Side-chain edits to a minibinder against a Psychromonas chalcone isomerase family protein

The starting design was a helical minibinder of 64 residues, modelled against a chalcone isomerase family protein from Psychromonas. Every structure and outcome described here was computed, and none was measured.

Target sequence: MFKICRNVGLLFFSLLFMNAINAETNIDHNNTQWPTTLSSYQQQHELKFVGNAVYSVLFWDLYKSQLSTSSGQYSQLSSHDDLIYKIEYLKDVSAVDLVEYTIEQWQHLAINEQQYKDYLPQLTAIWPNIKAGDSLALVVQNNSSAFYYNGELLGAMTGEHFATLFLDIWLSKNTSEPKLRAQLLGRTVND

Starting binder sequence: MRELTPRERRHAAKRGFIIFKILFEDAGIDLTPEELAALRRELEAGATPLEIARVPEALAEERA

Here is the predicted structure of the unmutated complex.
């Protein structure tokens, strides 16, 4: 009699344990697709420097930026090429101004509101007010992307086209800043 | 001059407005809604970056 009761108790315990594992796996799957730090990402992935630039208006330097890819070059976004685009701000910039500037840059590129409007709630939810000295980085892998703020994961962007639209602000042939583009692509001096 | 379309001028003015708003806020210069509207009008009228850089001095004289 006692042996049978003990075996039933063990079976019940095993079922409860399996259910707990499944619940934790589902939660972690939604939030652990990206390393929590940019440093951890860079340790796990070999990225090569492509180029860097300083964005200036008159005598004001607004930000520095740097492009790195797994191939060490950029011609277009590729599912086989990992990418980090990192911006180090030299001025305070509000989250509202970040979003307004992003929208203006997409409109300059003639990107329709239908193509970008669904990203705006996501950007508004994750982008902080920027202080001078802060960094914001986009990491792109397998057509997925995530933002890091001061080296810490902010969140992944949903939608496989976001990274292309965002990087085109600086890297499209139609960028508003063709000198900045040339520097970020690691190209030698073009006047 | 003739090479800029009306669309290109609007985008350049909007871009300039956002950039100078950032620069003035970083410098601790708070613009009123009326002053922001004036800044936008000057950029739409083709004000140069150097002319816009003088706006804080002009505002200080007007407010005095």
């Amino acid at each position: 009699m006692f042996k049978i009761c003990r075996n039933v108790g063990l079976l019940f315990f095993s079922l409860l344990f399996m259910n707990a594992i499944n619940a934790e796996t589902n939660i972690d799957h939604n939030n652990t697709q990206w390393p929590t730090t940019l440093s951890s990402y860079q340790q796990q992935h070999e990225l090569k420097f492509v180029g860097n630039a300083v964005y200036s208006v008159l005598f004001w330097d607004l930000y520095k930026s740097q492009l790195s890819t797994s191939s060490g070059q950029y011609s277009q976004l590729s599912s086989h090429d990992d990418l980090i685009y990192k911006i180090e701000y030299l001025k305070d910039v509000s989250a509202v101004d970040l979003v307004e500037y992003t929208i203006e840059q997409w409109q300059h590129l003639a990107i329709n509101e239908q193509q970008y409007k669904d990203y705006l709630p996501q950007l508004t939810a994750i982008w902080p007010n920027i202080k001078a000295g802060d960094s914001l980085a986009l990491v792109v892998q397998n057509n997925s992307s995530a933002f890091y703020y001061n080296g810490e994961l902010l969140g992944a962007m949903t939608g496989e086209h976001f990274a292309t639209l965002f990087l085109d602000i600086w890297l499209s042939k139609n960028t508003s800043e063709p000198k900045l583009r040339a520097q970020l692509l690691g190209r030698t001096v073009n006047d | 001059m003739r090479e800029l379309t009306p669309r290109e001028r609007r985008h350049a003015a909007k871009r300039g407005f956002i950039i100078f708003k950032i620069l003035f806020e970083d410098a601790g210069i708070d613009l009123t809604p009326e002053e922001l509207a004036a800044l936008r009008r000057e950029l739409e009228a083709g004000a140069t970056p150097l002319e816009i850089a003088r706006v804080p001095e002009a505002l200080a004289e007007e407010r005095a």

Binder helix 1 supplied most of the interface. Its R7, H11, K14 and R15 met the target helix around E104, Q107 and H108, while its K21 formed salt bridges with target D97 and E100. Binder I18, I19, F20, I22 and L23 covered a largely hydrophobic surface that included target Y55, V57, W60, V93 and Y101. From helix 3, P49 rested on target L58 and A53 on target W60.

1. The helix 1 edits F20W and K21R together improved predicted binding. Binder F20 had touched only target W60, whereas the larger W20 also reached V57, plausibly burying more nonpolar surface. R21 kept the salt bridges to target D97 and E100. Elsewhere, binder D26 gained a salt bridge to target K91, and K14 lost its hydrogen bond to target Q107. This variant became the working design.

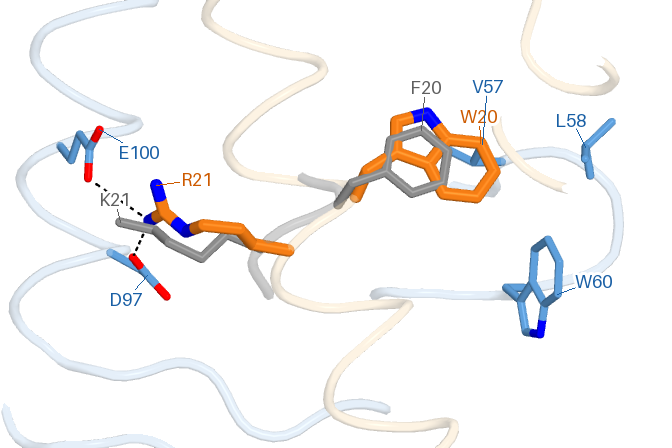
F20W and K21R are shown with target V57, L58, W60, D97 and E100, with old side chains gray, new ones orange and target residues blue. Here and below, any dashes link polar atoms that lie close in one sampled model; only those that persist from model to model count as bonds in the text.

2. K14R, in helix 1, was disfavored by the calculation. Arginine lay against target E104 as lysine had, and added a hydrogen bond to Q107, so the contacts did not explain the decline. The working design kept K14.

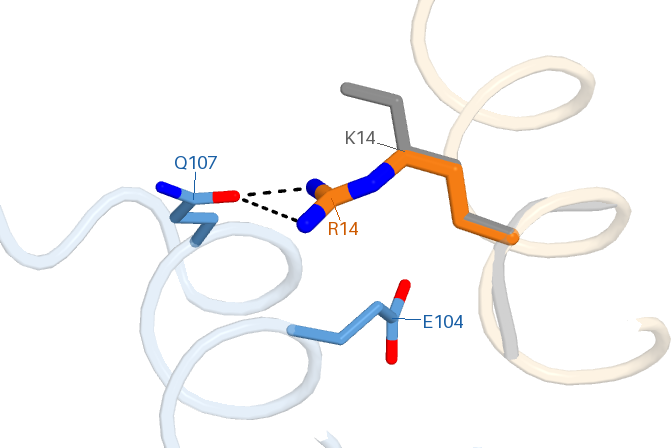
K14R is shown near target E104 and Q107, with the old binder superimposed on the new pose.

3. L23I and D26E in helix 1, with P49I and L50I in helix 3, greatly reduced predicted binding. Binder L23 had nestled among target V57, W60 and L62, D26 had paired with K91, and P49 and L50 had touched L58. The variant could not be placed reliably on the target. Altered side-chain shapes may have spoiled the fit, but no single edit could be blamed, and all were dropped.

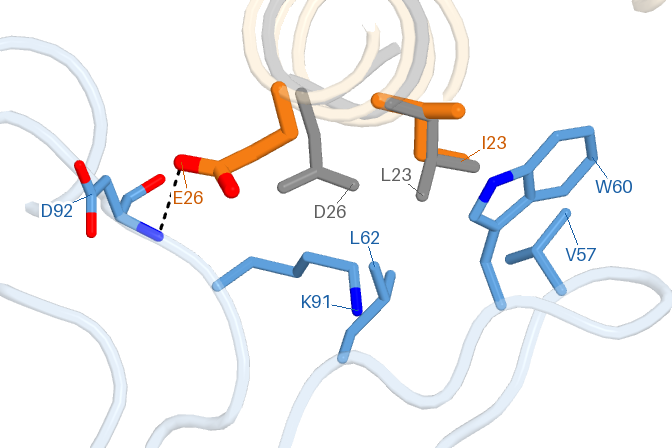
L23I and D26E are shown with target V57, W60, L62, K91 and D92.

4. The helix 1 pair I18N and I19K underperformed badly in silico. Both isoleucines had contacted target Y101, with I18 also against E100 and I19 against L62. No dependable binding mode emerged, probably because burying an amide and a charge in place of hydrocarbon is costly. Both isoleucines stayed.

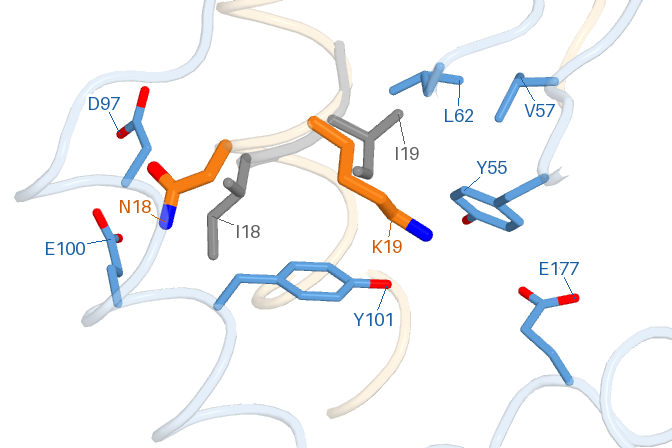
I18N and I19K, overlaid on the earlier design's pose, are shown with target Y55, V57, L62, D97, E100, Y101 and E177.

5. Predicted binding was reduced by I19L in helix 1 combined with A53G in helix 3. Binder L19 still met target Y101 but exchanged L62 for Y55, and G53 lost the contact with target W60. Binder D26 also traded its salt bridge for a hydrogen bond to the target D92 backbone. Either altered packing or glycine's weak helix preference could have been responsible, and neither edit was kept.

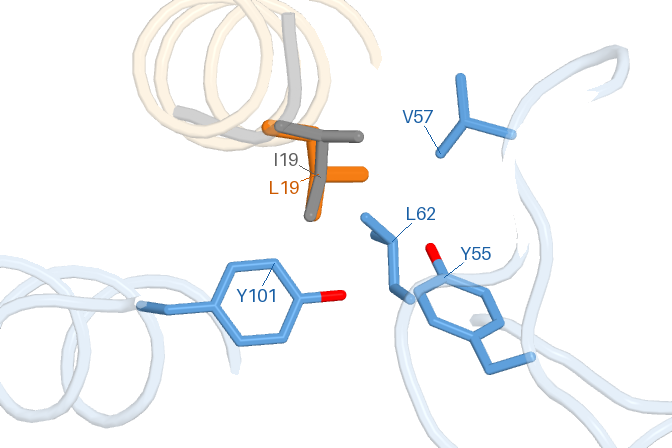
I19L is shown among target Y55, V57, L62 and Y101.

6. A53S, in helix 3, outperformed the working design in silico. Serine sat against target W60 as alanine had, and binder L23 gained a contact with target K91. The hydroxyl made no evident hydrogen bond to the target, leaving the cause of the gain unclear. S53 was carried forward.

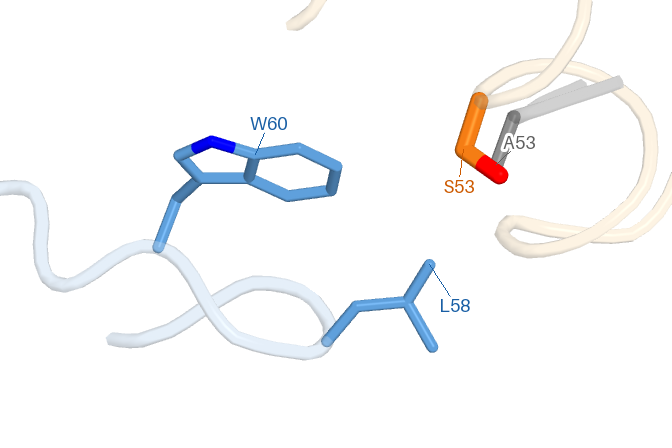
A53S is shown beside target L58 and W60.

7. The calculation strongly disfavored R7L with R15D, both in helix 1. Binder R7 had hydrogen-bonded to the backbone of target Q107 and H108, while R15 had touched E104 and S176 and bonded to H108. The variant had no trustworthy placement. Leucine's side chain cannot donate hydrogen bonds, and aspartate may have been repelled by target E104. Both edits were discarded.

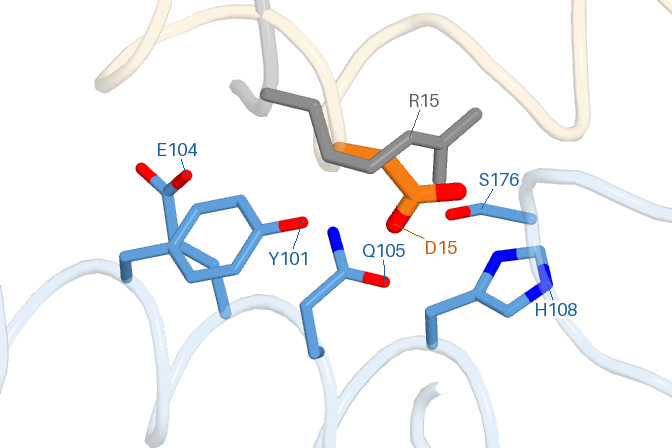
R15D is shown with target Y101, E104, Q105, H108 and S176.

8. E42R, in helix 2, underperformed in silico. Neither residue made a lasting contact with the target, so the interface offered no explanation. Reversing the charge may have disturbed the binder's own electrostatics. E42 was retained.

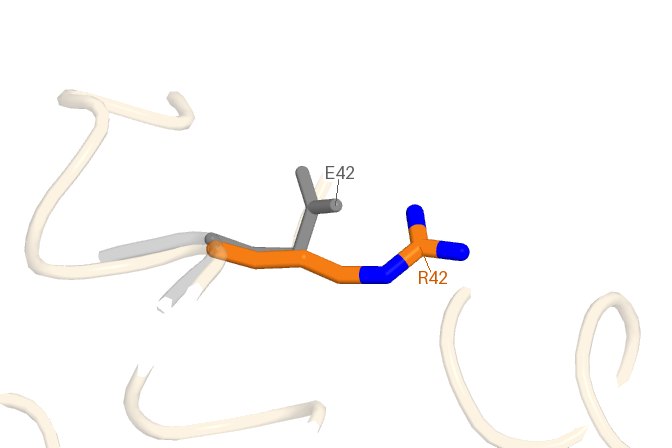
E42R is shown with no target residue near enough to draw.

9. D26N, in helix 1, left predicted binding essentially unchanged. The neutral amide kept the contact with target K91, removed a negative charge beside target D92 and hydrogen-bonded to that residue's backbone. Meanwhile, binder H11 lost its hydrogen bond to target E104, which may have offset any local benefit. The working design kept D26.

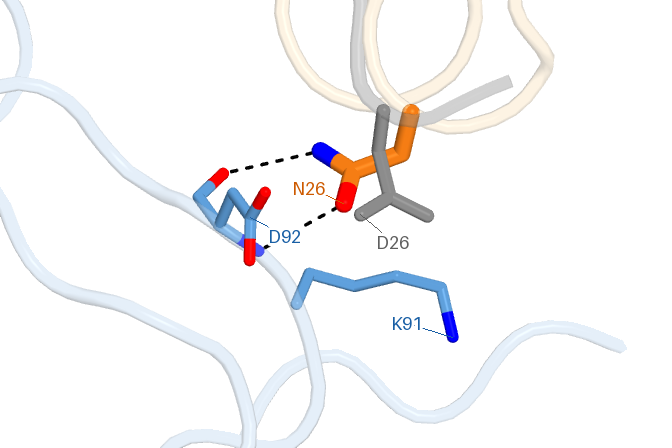
D26N is shown next to target K91 and D92.

10. Combining H11G, R15L and I19F in helix 1 with L50Y in helix 3 sharply reduced predicted binding. Binder H11 and R15 had supplied hydrogen bonds to target E104 and H108, I19 had fitted against L62 and Y101, and L50 had only grazed L58. The modelled complex was too uncertain to assign new contacts. Lost polar bonds, a more flexible helix and aromatic crowding were all possible causes. None of the edits was adopted.

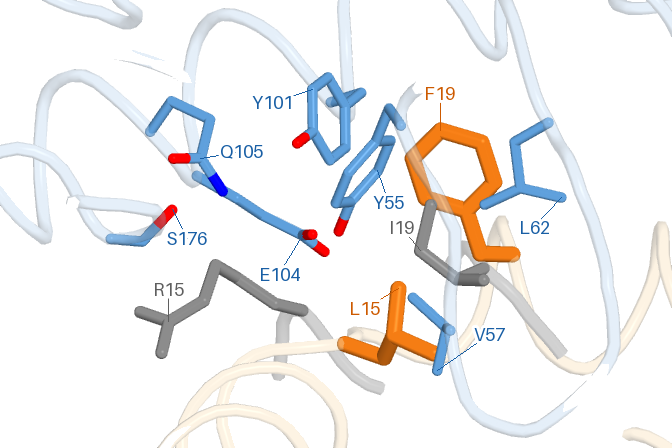
R15L and I19F are shown with target Y55, V57, L62, Y101, E104, Q105 and S176.

11. The helix 1 reversion R21K made little difference in silico. Lysine held the salt bridge to target D97 but not the one to E100, so either positive side chain appeared adequate. This suggested that F20W had mattered more in the first variant, although it was never tested alone. R21 remained.

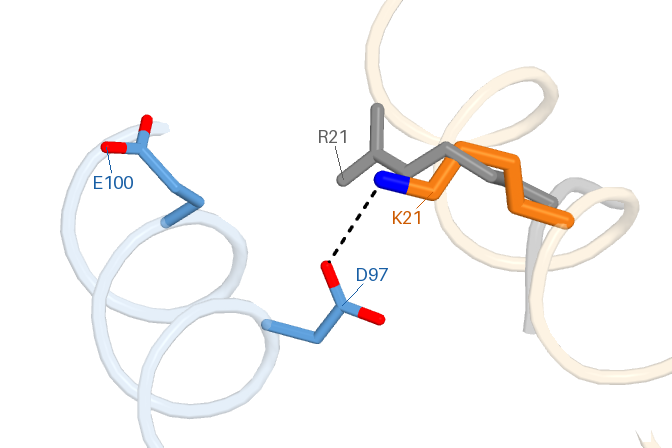
R21K is shown opposite target D97 and E100.

12. A variant carrying R7L, K14N, R15Q and R21P, all in helix 1, was heavily disfavored by the calculation. Binder N14 still touched target E104, and Q15 met Y101 and E104 and hydrogen-bonded to Q105. However, L7 lost the bonds to the target backbone, and P21 lost both salt bridges. Removing positive charge opposite an acidic surface probably hurt, as may placing proline within a helix. The working design stood.

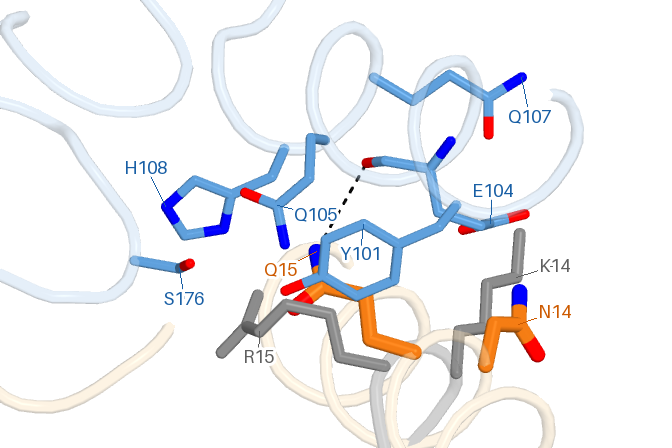
R15Q and K14N are shown with target Y101, E104, Q105, Q107, H108 and S176.

13. P56M, in helix 3, was favored by the calculation. Proline had made no persistent target contact, whereas methionine reached target W60, joining binder W20, L23 and S53 around that ring. Binder R15 also shifted, losing its hydrogen bond to target H108. The long nonpolar side chain plausibly covered more of W60, and removing proline may have steadied the helix. M56 entered the working design.

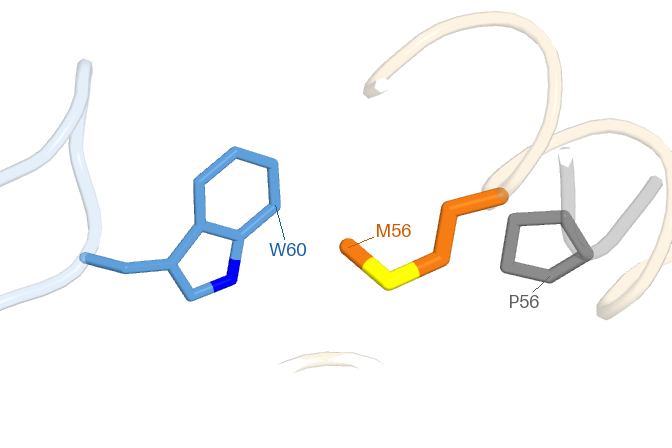
P56M is shown against target W60.

14. With H11P in helix 1, predicted binding was greatly reduced. Histidine had hydrogen-bonded to target E104 and Q107, while proline kept no stable contact. Binder R7 also lost its bond to the target Q107 backbone, K14 its contact with E104, and R15 its contact with Y101. Proline lacks a backbone amide hydrogen, and these spreading losses suggested a distorted helix. H11 was kept.

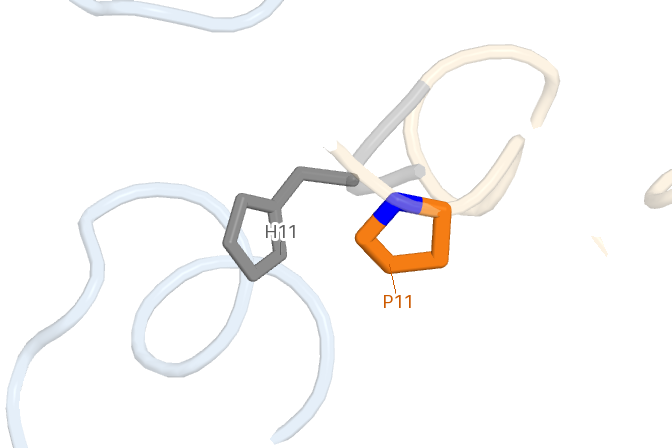
H11P is shown with the old binder superimposed on the new pose and no target residue within drawing range.

15. K14R, R15K and D26N in helix 1, with S53A in helix 3, outperformed the working design in silico. Binder R15 had lain against target Y101, E104, Q105 and H108. K15 kept Y101 and engaged a target loop, hydrogen-bonding to S176 and forming a salt bridge with E177. Binder N26 exchanged the salt bridge to target K91 for a bond to the D92 backbone, while R14 and A53 preserved the contacts with target E104 and W60. The new loop contacts were a plausible source of the gain, since K14R alone had been unfavorable, D26N neutral, and serine preferred at position 53. R15K was never isolated, however, and all four edits were carried forward together.

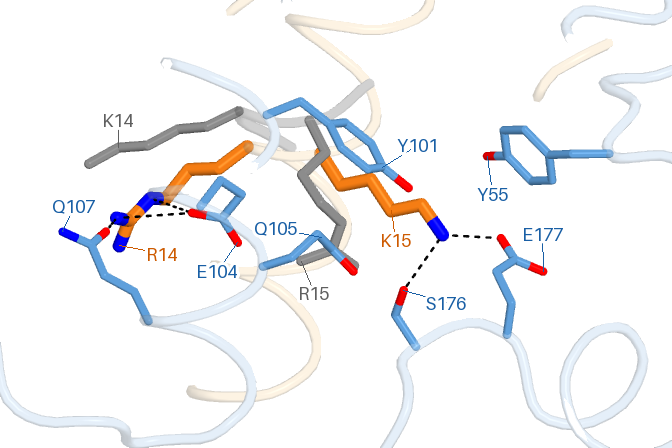
R15K and K14R are shown with target Y55, Y101, E104, Q105, Q107, S176 and E177.

Variant 15 was the best design overall. It far outperformed the start in silico, and its interface was predicted with confidence. Its net edits were K14R, R15K, F20W, K21R, D26N and P56M.

Final binder sequence: MRELTPRERRHAARKGFIIWRILFENAGIDLTPEELAALRRELEAGATPLEIARVMEALAEERA

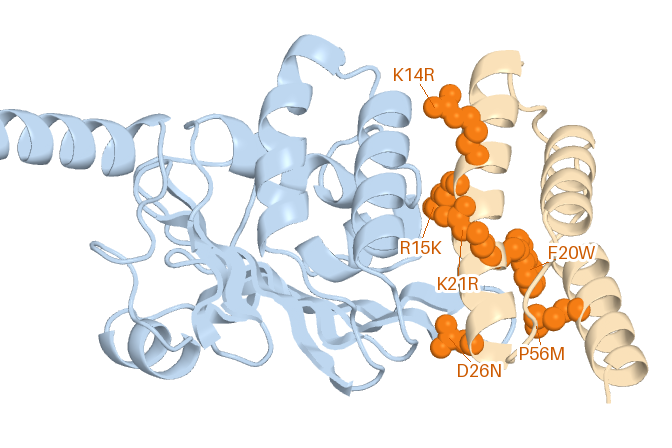
The final complex is shown with the target pale blue, the binder pale orange and the side chains that differ from the start as orange spheres.

For this target, the predictions favored a hydrophobic center on binder helix 1: I18 and I19 against target Y101, I22 against V93, and W20 and L23 against V57 and W60. Helix 3 extended that surface with P49 on target L58, and with a small residue at 53 (serine or alanine) and methionine at 56 on W60.

Around this center, they favored polar and positive binder side chains: R7 for the backbone of target Q107 and H108, H11 for E104, and arginine or lysine at 21 for D97. Lysine at 15 reached target E177 in the best combination, and position 26 accepted aspartate or asparagine. The calculation disfavored proline at binder position 11 and, as lone edits, K14R and E42R. On the evidence of combined edits only, it also disfavored polar residues at 18 and 19, proline at 21, glycine at 53, reshaping the side chains that face target V57 to L62, and loss of the positive charges at 7 and 15.